A binder for this bacteriophage protein from Hyphomicrobiales has two kinds of chemistry to satisfy. The site offers a strand whose backbone can take hydrogen bonds, and beside it a stretch of helices where greasy side chains lie among charged ones.

The target sequence: MTIKITKDRVPDILRAIKDLTSKEVLVGIPDTDAGRDEGAISNAEIGYLMETGSPAQNIPERPHLVPGVESAREKIEKRLKAGAQAALSGKASDVDATLTAVGITAENAVKAKITDGPFTPLSPKTLAKRRARGRTGEKPLIDTGQYRRAITHVVRKKGD

The starting design, an 86-residue minibinder: RFDRDGFYILIGGEGDSFSAALFELIYLFFRDALRERDAEDAYLRRRGPDDDDERRDNARFRRRLRALRREAREARRKYRLYAALR

Predicted structure:
């Protein structure tokens, strides 16, 4: 792909590109610092445990953050390219709007993976017990609805 | 990642794989800008300055050209780094 740029605009375009690359998007569960209480487990700790599992605690892995974001890779790259192309074409770049769109895309993909992902299903015996009690939550992560709602994104400057 | 900031993925951060295509575009932009300026630099070196004002202008142009070369090398370095992380 060839970008046609006039000589007069190179310093301005350089500044726009540096602005675009000066920020980053965090997708997931920010901040574990609520855990100053003894024994409390944060949503971030729950997320890590679910992502990786724990054989010692008989908790199977339930990956969602990494594969969720990966499922949106093409959309994320397209949005980043569009932001860069706007800057390179001399149009005003809105870095925050571009990165917010990326964040929303990734956040929605992670949430969908939690709801609809192909996790290890509950055993038929466990499902029968849930149905007998009138429960409808059959997916492994449904009982962590508070966790799913905690998935978010943050646009921030790199470093400080 | 799981650390003091939480449980998360960074997009656009150091070492992410999503930004490789972005830095390729940045590099191609600087590469094309360098081609134009390399031709002008060659012309100015052949011609030489006519007076002190032109001498200062040519020096300023060469300083900006060196800075642009540094940016192009950095963009290429980042592209290669981030592409290797995919």
């Amino acid at each position: 792909m060839t970008i046609k740029i006039t000589k007069d605009r190179v310093p301005d375009i350089l500044r726009a590109i540096k602005d675009l690359t000066s920020k980053e998007v965090l997708v997931g569960i920010p901040d574990t610092d609520a855990g100053r209480d003894e024994g409390a487990i944060s949503n971030a700790e729950i997320g890590y445990l679910m992502e990786t599992g724990s054989p010692a605690q008989n908790i199977p892995e339930r990956p969602h953050l990494v594969p969720g974001v990966e499922s949106a890779r093409e959309k994320i790259e397209k949005r980043l390219k569009a932001g860069a192309q706007a800057a390179l074409s001399g149009k005003a770049s809105d870095v925050d709007a571009t990165l917010t769109a990326v964040g929303i895309t990734a956040e929605n993909a992670v949430k969908a993976k939690i709801t609809d992902g192909p996790f290890t299903p509950l055993s038929p015996k466990t499902l029968a017990k849930r149905r007998a009690r009138g429960r409808t939550g059959e997916k492994p992560l449904i009982d962590t609805g508070q966790y799913r709602r905690a998935i978010t994104h943050v646009v921030r400057k790199k470093g400080d | 990642r799981f650390d003091r900031d939480g449980f998360y993925i960074l997009i656009g951060g150091e070492g992410d794989s999503f930004s490789a295509a972005l830095f390729e575009l940045i590099y191609l932009f600087f590469r094309d800008a360098l081609r134009e300026r390399d031709a002008e630099d060659a012309y100015l070196r052949r011609r030489g300055p006519d007076d002190d004002d032109e001498r200062r202008d040519n020096a300023r142009f060469r300083r900006r050209l060196r800075a642009l070369r540094r940016e192009a090398r950095e963009a290429r370095r980042k592209y290669r780094l981030y592409a290797a992380l995919r």

All structures here are computed, and every verdict on binding is a prediction drawn from a modeled interface rather than a measurement. Each mutant is built on and compared with the best design so far, called the reference. Edits are always to the binder.

## Mutant 1: position 40

Leucine in place of Glu40 is predicted to be neutral. The glutamate, in the binder's first helix, forms a salt bridge with target Lys7, whereas leucine rests against target Ile5. Binder Ala21 and Leu22 also lose their contacts with target Lys81 and Ala84, respectively. Gains and losses may cancel, and the starting design remains the reference.

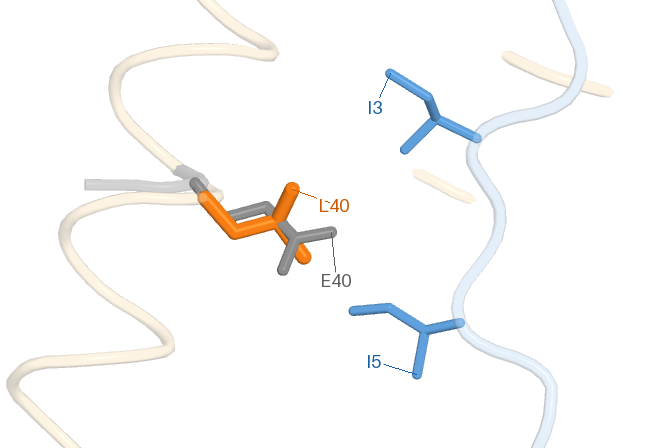
Leucine (orange) in place of Glu40 (gray) near target Ile3 and Ile5 (blue), with the old binder laid onto the new pose. Each close-up shows one of several predicted models, with close polar atoms joined by dashes; a bond that most other predictions lack is treated as absent in the text.

## Mutant 2: positions 18 and 22

Glutamine in place of Phe18, with isoleucine in place of Leu22, is predicted to be deleterious. Both sit in the first helix, where Phe18 lies against target Val69, Arg73 and Ile76, and Leu22 meets target Leu20 and Ala84. The mutant has no reliable pose. A polar amide probably covers this patch poorly, but the two edits cannot be separated.

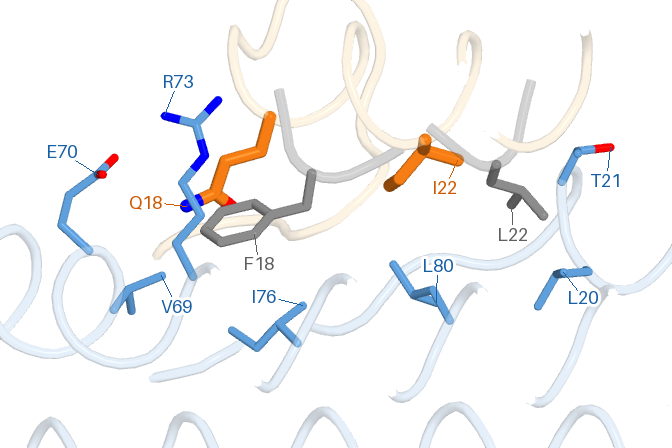
Glutamine in place of Phe18 and isoleucine in place of Leu22, with target Leu20, Val69, Arg73 and Ile76.

## Mutant 3: position 11

The prediction for valine in place of Ile11 is deleterious. This strand residue pairs its backbone with target Val25 and presses its side chain against target Ile76 and Val102. Valine is a carbon shorter and may underfill that space, though its placement is too uncertain to tell.

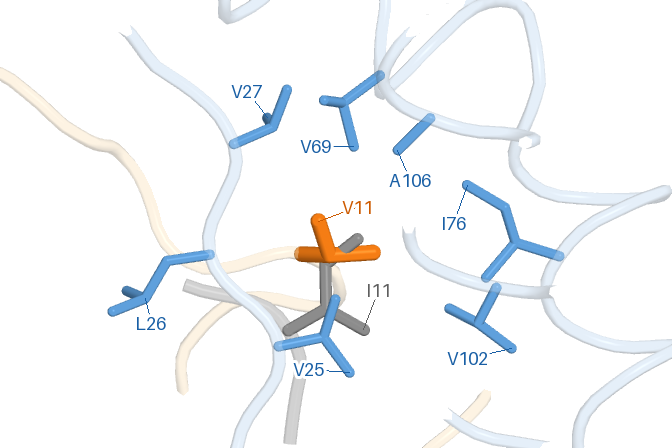
Valine in place of Ile11, with target Val25, Ile76 and Val102.

## Mutant 4: position 18

Proline in place of Phe18 is predicted to be deleterious. No dependable pose emerges, but the edit removes the aromatic ring that covers target Val69, Arg73 and Ile76. Proline also lacks a backbone NH, so it may disturb the helix as well.

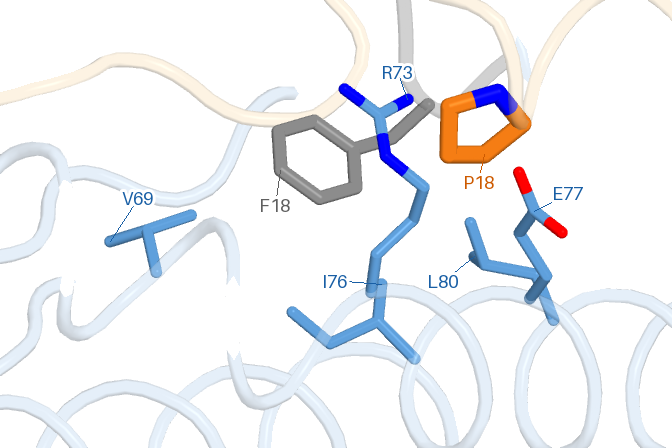
Proline in place of Phe18, with target Val69, Arg73 and Ile76.

## Mutant 5: positions 12 and 13

Together, glutamine in place of Gly12 and asparagine in place of Gly13 are predicted to be strongly deleterious. In the loop after the binder's strand, Gly12 hydrogen-bonds through its backbone to target Lys158, while Gly13 only grazes target Glu24 and Lys158. The mutant cannot be placed with confidence. The turn may need glycine's small size or unusual backbone angles at one or both positions.

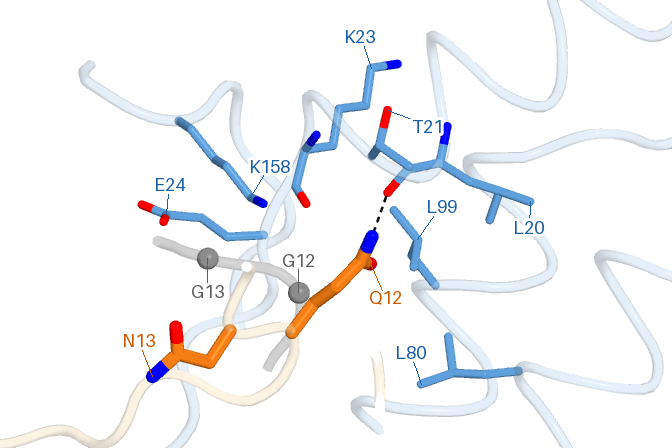
Glutamine in place of Gly12 and asparagine in place of Gly13, with target Lys23, Glu24 and Lys158.

## Mutant 6: positions 11 and 17

Combining alanine in place of Ile11 with aspartate in place of Ser17 is predicted to be deleterious. Ser17, in the first helix, hydrogen-bonds to target Arg73. Aspartate could in principle pair with that arginine, but there is no trustworthy pose to check. Alanine, like valine, may leave a gap beside target Ile76 and Val102, although either edit could be responsible.

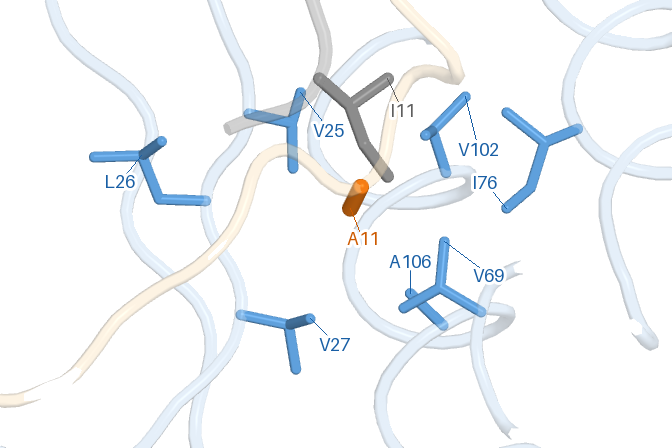
Alanine in place of Ile11, with target Val25, Ile76 and Val102.

## Mutant 7: positions 13 and 18

A deleterious effect is predicted for proline in place of Gly13 plus aspartate in place of Phe18. One edit stiffens the loop, and the other puts a charge where the ring meets target Val69 and Ile76. Either is a plausible cause, and the new contacts are unresolved.

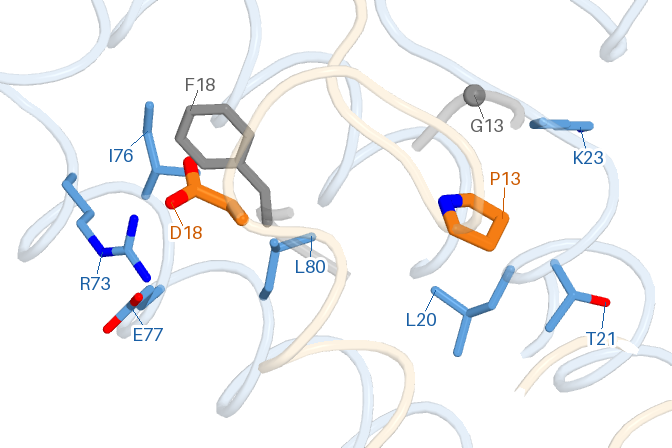
Aspartate in place of Phe18 and proline in place of Gly13, with target Lys23, Arg73 and Ile76.

## Mutant 8: position 10

Phenylalanine in place of Leu10 is predicted to be deleterious. From the binder's strand, leucine lies across target Glu24 and Leu26. The mutant yields no firm pose, so it is only an inference that a larger, rigid ring fits this spot less well.

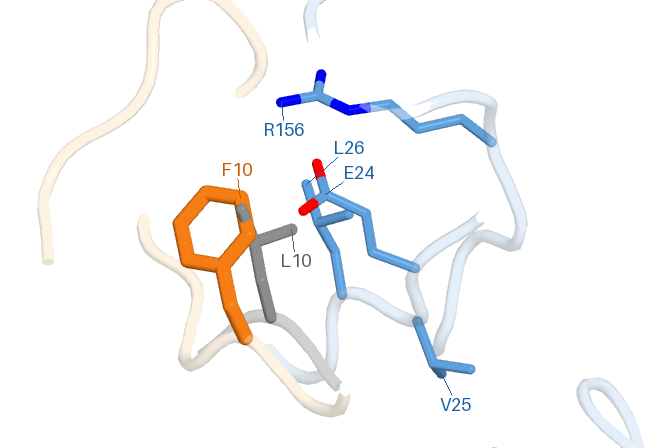
Phenylalanine in place of Leu10, with target Glu24 and Leu26.

## Mutant 9: position 2

With tyrosine in place of Phe2, the predicted effect is neutral. Either ring reaches from the binder's opening loop to target Ala44, Glu45 and Tyr48, so the hydroxyl seems to add little. Elsewhere, binder Ala21 loses touch with target Lys81. The edit is not kept.

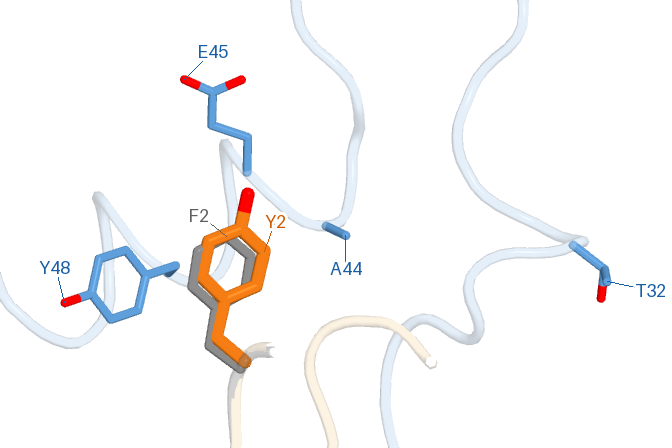
Tyrosine in place of Phe2, with target Ala44, Glu45 and Tyr48.

## Mutant 10: position 14

Threonine in place of Glu14 is predicted to be deleterious. This loop glutamate has no lasting contact with the target in the reference, and the mutant's pose is uncertain. The contacts do not explain the result.

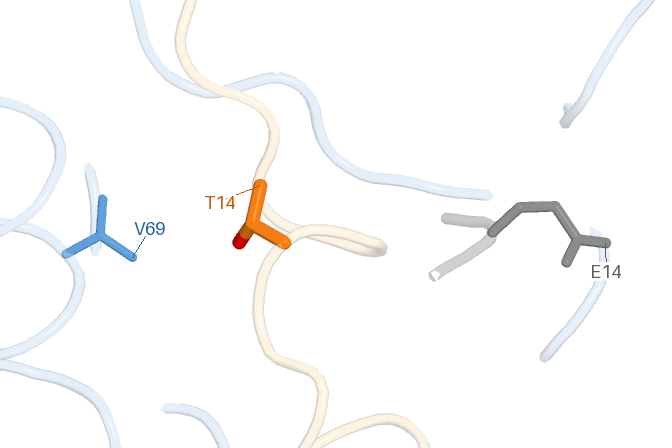
Threonine in place of Glu14, with target Val69 and the mutant laid onto the earlier design's pose.

## Mutant 11: position 8

Leucine in place of Tyr8 is predicted to be neutral. Tyr8 rests on target Leu26, but the pose shifts and Leu8 assumes the role of binder Ile9, pairing with the backbone of target Val27 and touching target Leu65, Val66 and Val69. The strand appears to slip by a residue.

Binder Phe7 loses its backbone bond to target Ile29 and its packing against target Gly47 and Tyr48. In possible compensation, binder Phe7 and Asp3 reach target Leu26, and Asp3 forms a salt bridge with target Arg156. The reference stays unchanged.

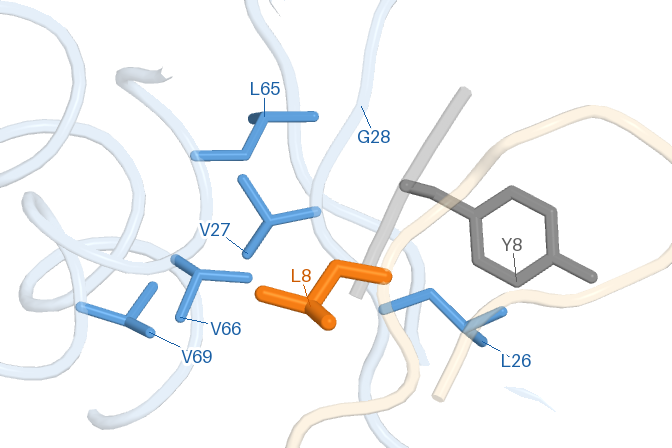
Leucine in place of Tyr8, with target Leu26, Val27, Leu65, Val66 and Val69.

## Mutant 12: positions 23 and 37

Tyrosine in place of Phe23, with leucine in place of Arg37, is predicted to be beneficial, and this mutant becomes the reference. Both positions are in the first helix. Tyr23 keeps the contact with target Thr21. Arg37 only brushes target Lys7 and Val10, and Leu37 extends that light touch to target Ile5 and Thr6. Binder Arg64 gains target Pro11, while binder Phe30 loses target Leu14. Removing a positive charge near target Lys7 may help, but neither edit is tested alone.

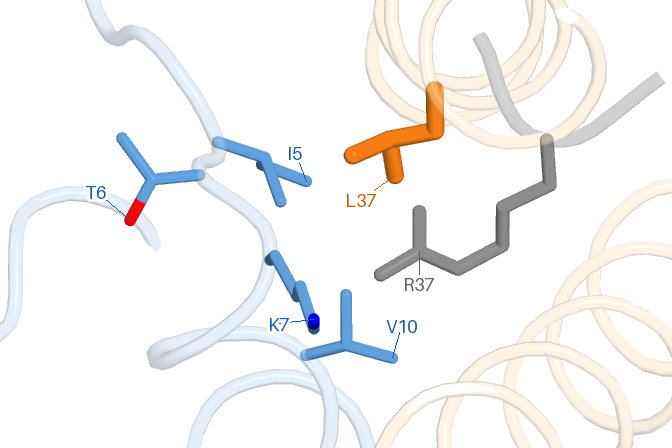
Leucine in place of Arg37, with target Ile5, Thr6, Lys7 and Val10.

## Mutant 13: position 29

A neutral outcome is predicted for tyrosine in place of Phe29. Both rings, projecting from the first helix, sit against target Ile3, Ile5 and Leu88. The ring itself seems to do the work, and phenylalanine stays.

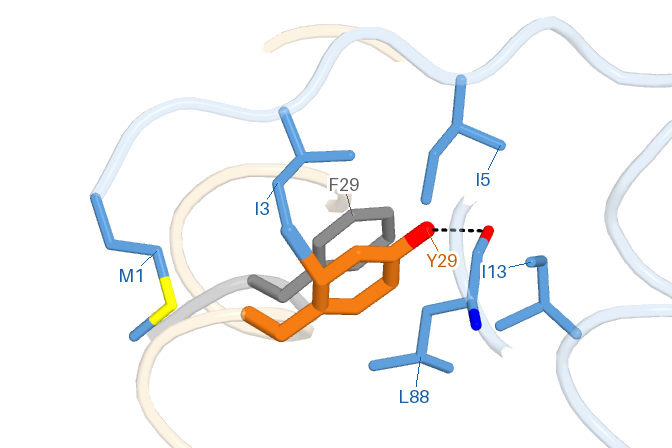
Tyrosine in place of Phe29, with target Ile3, Ile5 and Leu88.

## Mutant 14: position 64

Aspartate in place of Arg64 is predicted to be beneficial and is carried forward. In the second helix, arginine touches target Pro11, while aspartate touches target Val10 too. Binder Phe30 also picks up target Leu14 and Leu88. No new salt bridge appears, so the shorter side chain may simply let the helices settle closer.

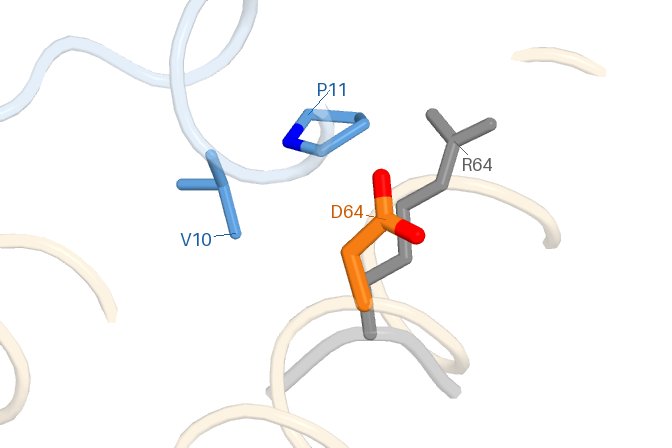
Aspartate in place of Arg64, with target Val10 and Pro11.

## Mutant 15: position 25

For glutamate in place of Leu25, the prediction is neutral. This first-helix leucine leans on target Lys81 and Gln85. Glutamate meets target Ala84 and Gln85, hydrogen-bonding to the latter, while nonpolar contacts elsewhere are both gained and lost. This partly polar spot seems to accept either chemistry, and the reference keeps leucine.

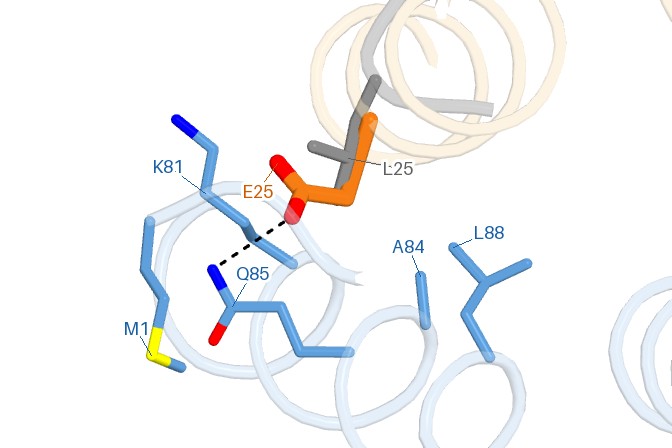
Glutamate in place of Leu25, with target Lys81, Ala84 and Gln85.

## Mutant 16: position 30

Leucine in place of Phe30 is predicted to be beneficial and joins the reference. From the first helix, phenylalanine reaches target Leu14, Ile17 and Leu88, of which leucine retains only Ile17. However, binder Glu24 gains a salt bridge with target Lys81, and binder Leu22 and Leu25 gain target Leu20 and Ala84, respectively. Binder Ile26, Phe29 and Asp64 in turn let go of target Ile17, Ile3 and Pro11. The benefit may come from a smaller side chain allowing the helix to reseat.

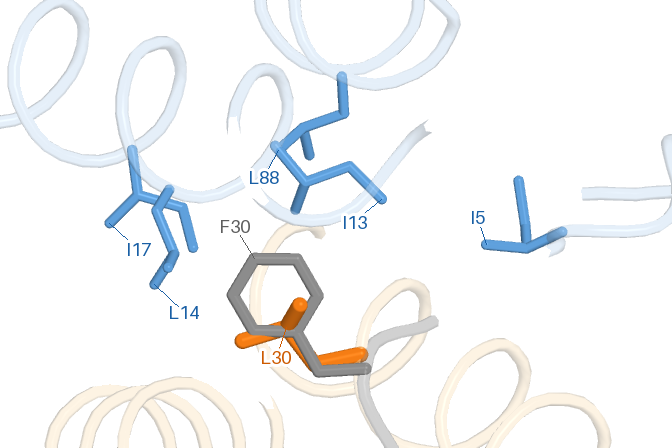
Leucine in place of Phe30, with target Leu14, Ile17 and Leu88.

## Mutant 17: position 71

Asparagine in place of Glu71 is predicted to be neutral and is not retained. Either residue touches target Ile17 from the second helix, suggesting that the charge matters little. Binder Glu36 gains a contact with target Lys4, to no evident advantage.

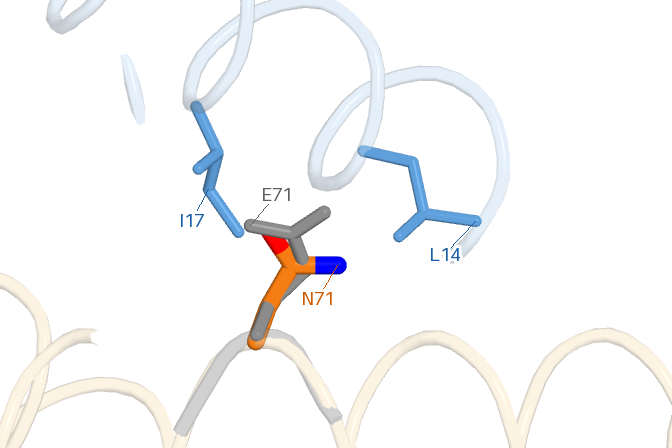
Asparagine in place of Glu71, with target Leu14 and Ile17.

## Mutant 18: position 5

The predicted effect of asparagine in place of Asp5 is neutral. This loop aspartate makes a backbone hydrogen bond with target Asp31 and a salt bridge with target Arg156, whereas asparagine only skims them and their neighbors. The contacts do not explain why that loss costs so little. Aspartate stays.

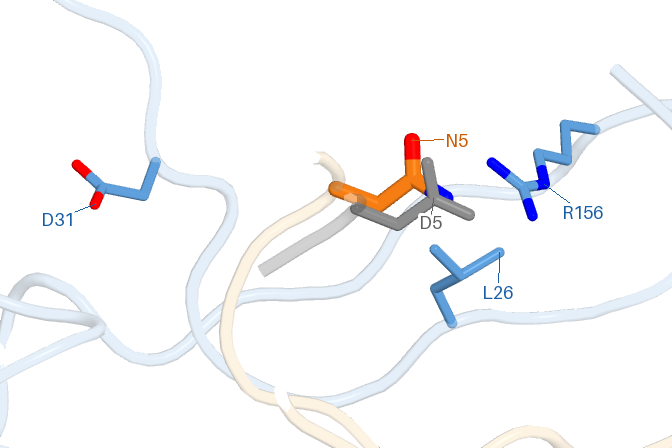
Asparagine in place of Asp5, with target Leu26, Asp31 and Arg156.

## What the predictions favor

The best design overall is mutant 16, which carries Tyr23, Leu30, Leu37 and Asp64. Its interface is modeled with confidence, and it is predicted to bind far better than the start.

Its sequence: RFDRDGFYILIGGEGDSFSAALYELIYLFLRDALRELDAEDAYLRRRGPDDDDERRDNARFRRDLRALRREAREARRKYRLYAALR

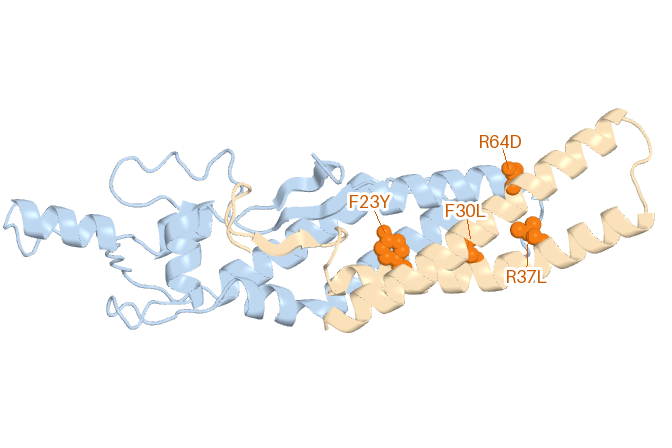
The final complex, with the target pale blue, the binder pale orange and side chains that differ from the start as orange spheres.

The predictions favor a binder that pairs its backbone with the target through Phe7, Ile9 and Ile11 and covers the adjoining surface with nonpolar side chains. Fit appears to matter: isoleucine is preferred to valine at binder position 11, and leucine to phenylalanine at 10. Every mutant that replaces Phe18, whether with a polar residue or proline, fares worse. So does every mutant that alters the binder's Gly12, Gly13 or Glu14, although the glycines are changed only in double mutants.

Either phenylalanine or tyrosine serves at binder positions 2 and 29, and positions 5, 25, 40 and 71 tolerate the changes in charge tried. Facing the target's N-terminal region, the predictions favor leucine over a bulkier ring at 30, aspartate over arginine at 64, and Tyr23 together with Leu37. They point toward adjusting size and charge along these helices while preserving the strand's packing, the glycine loop and Phe18.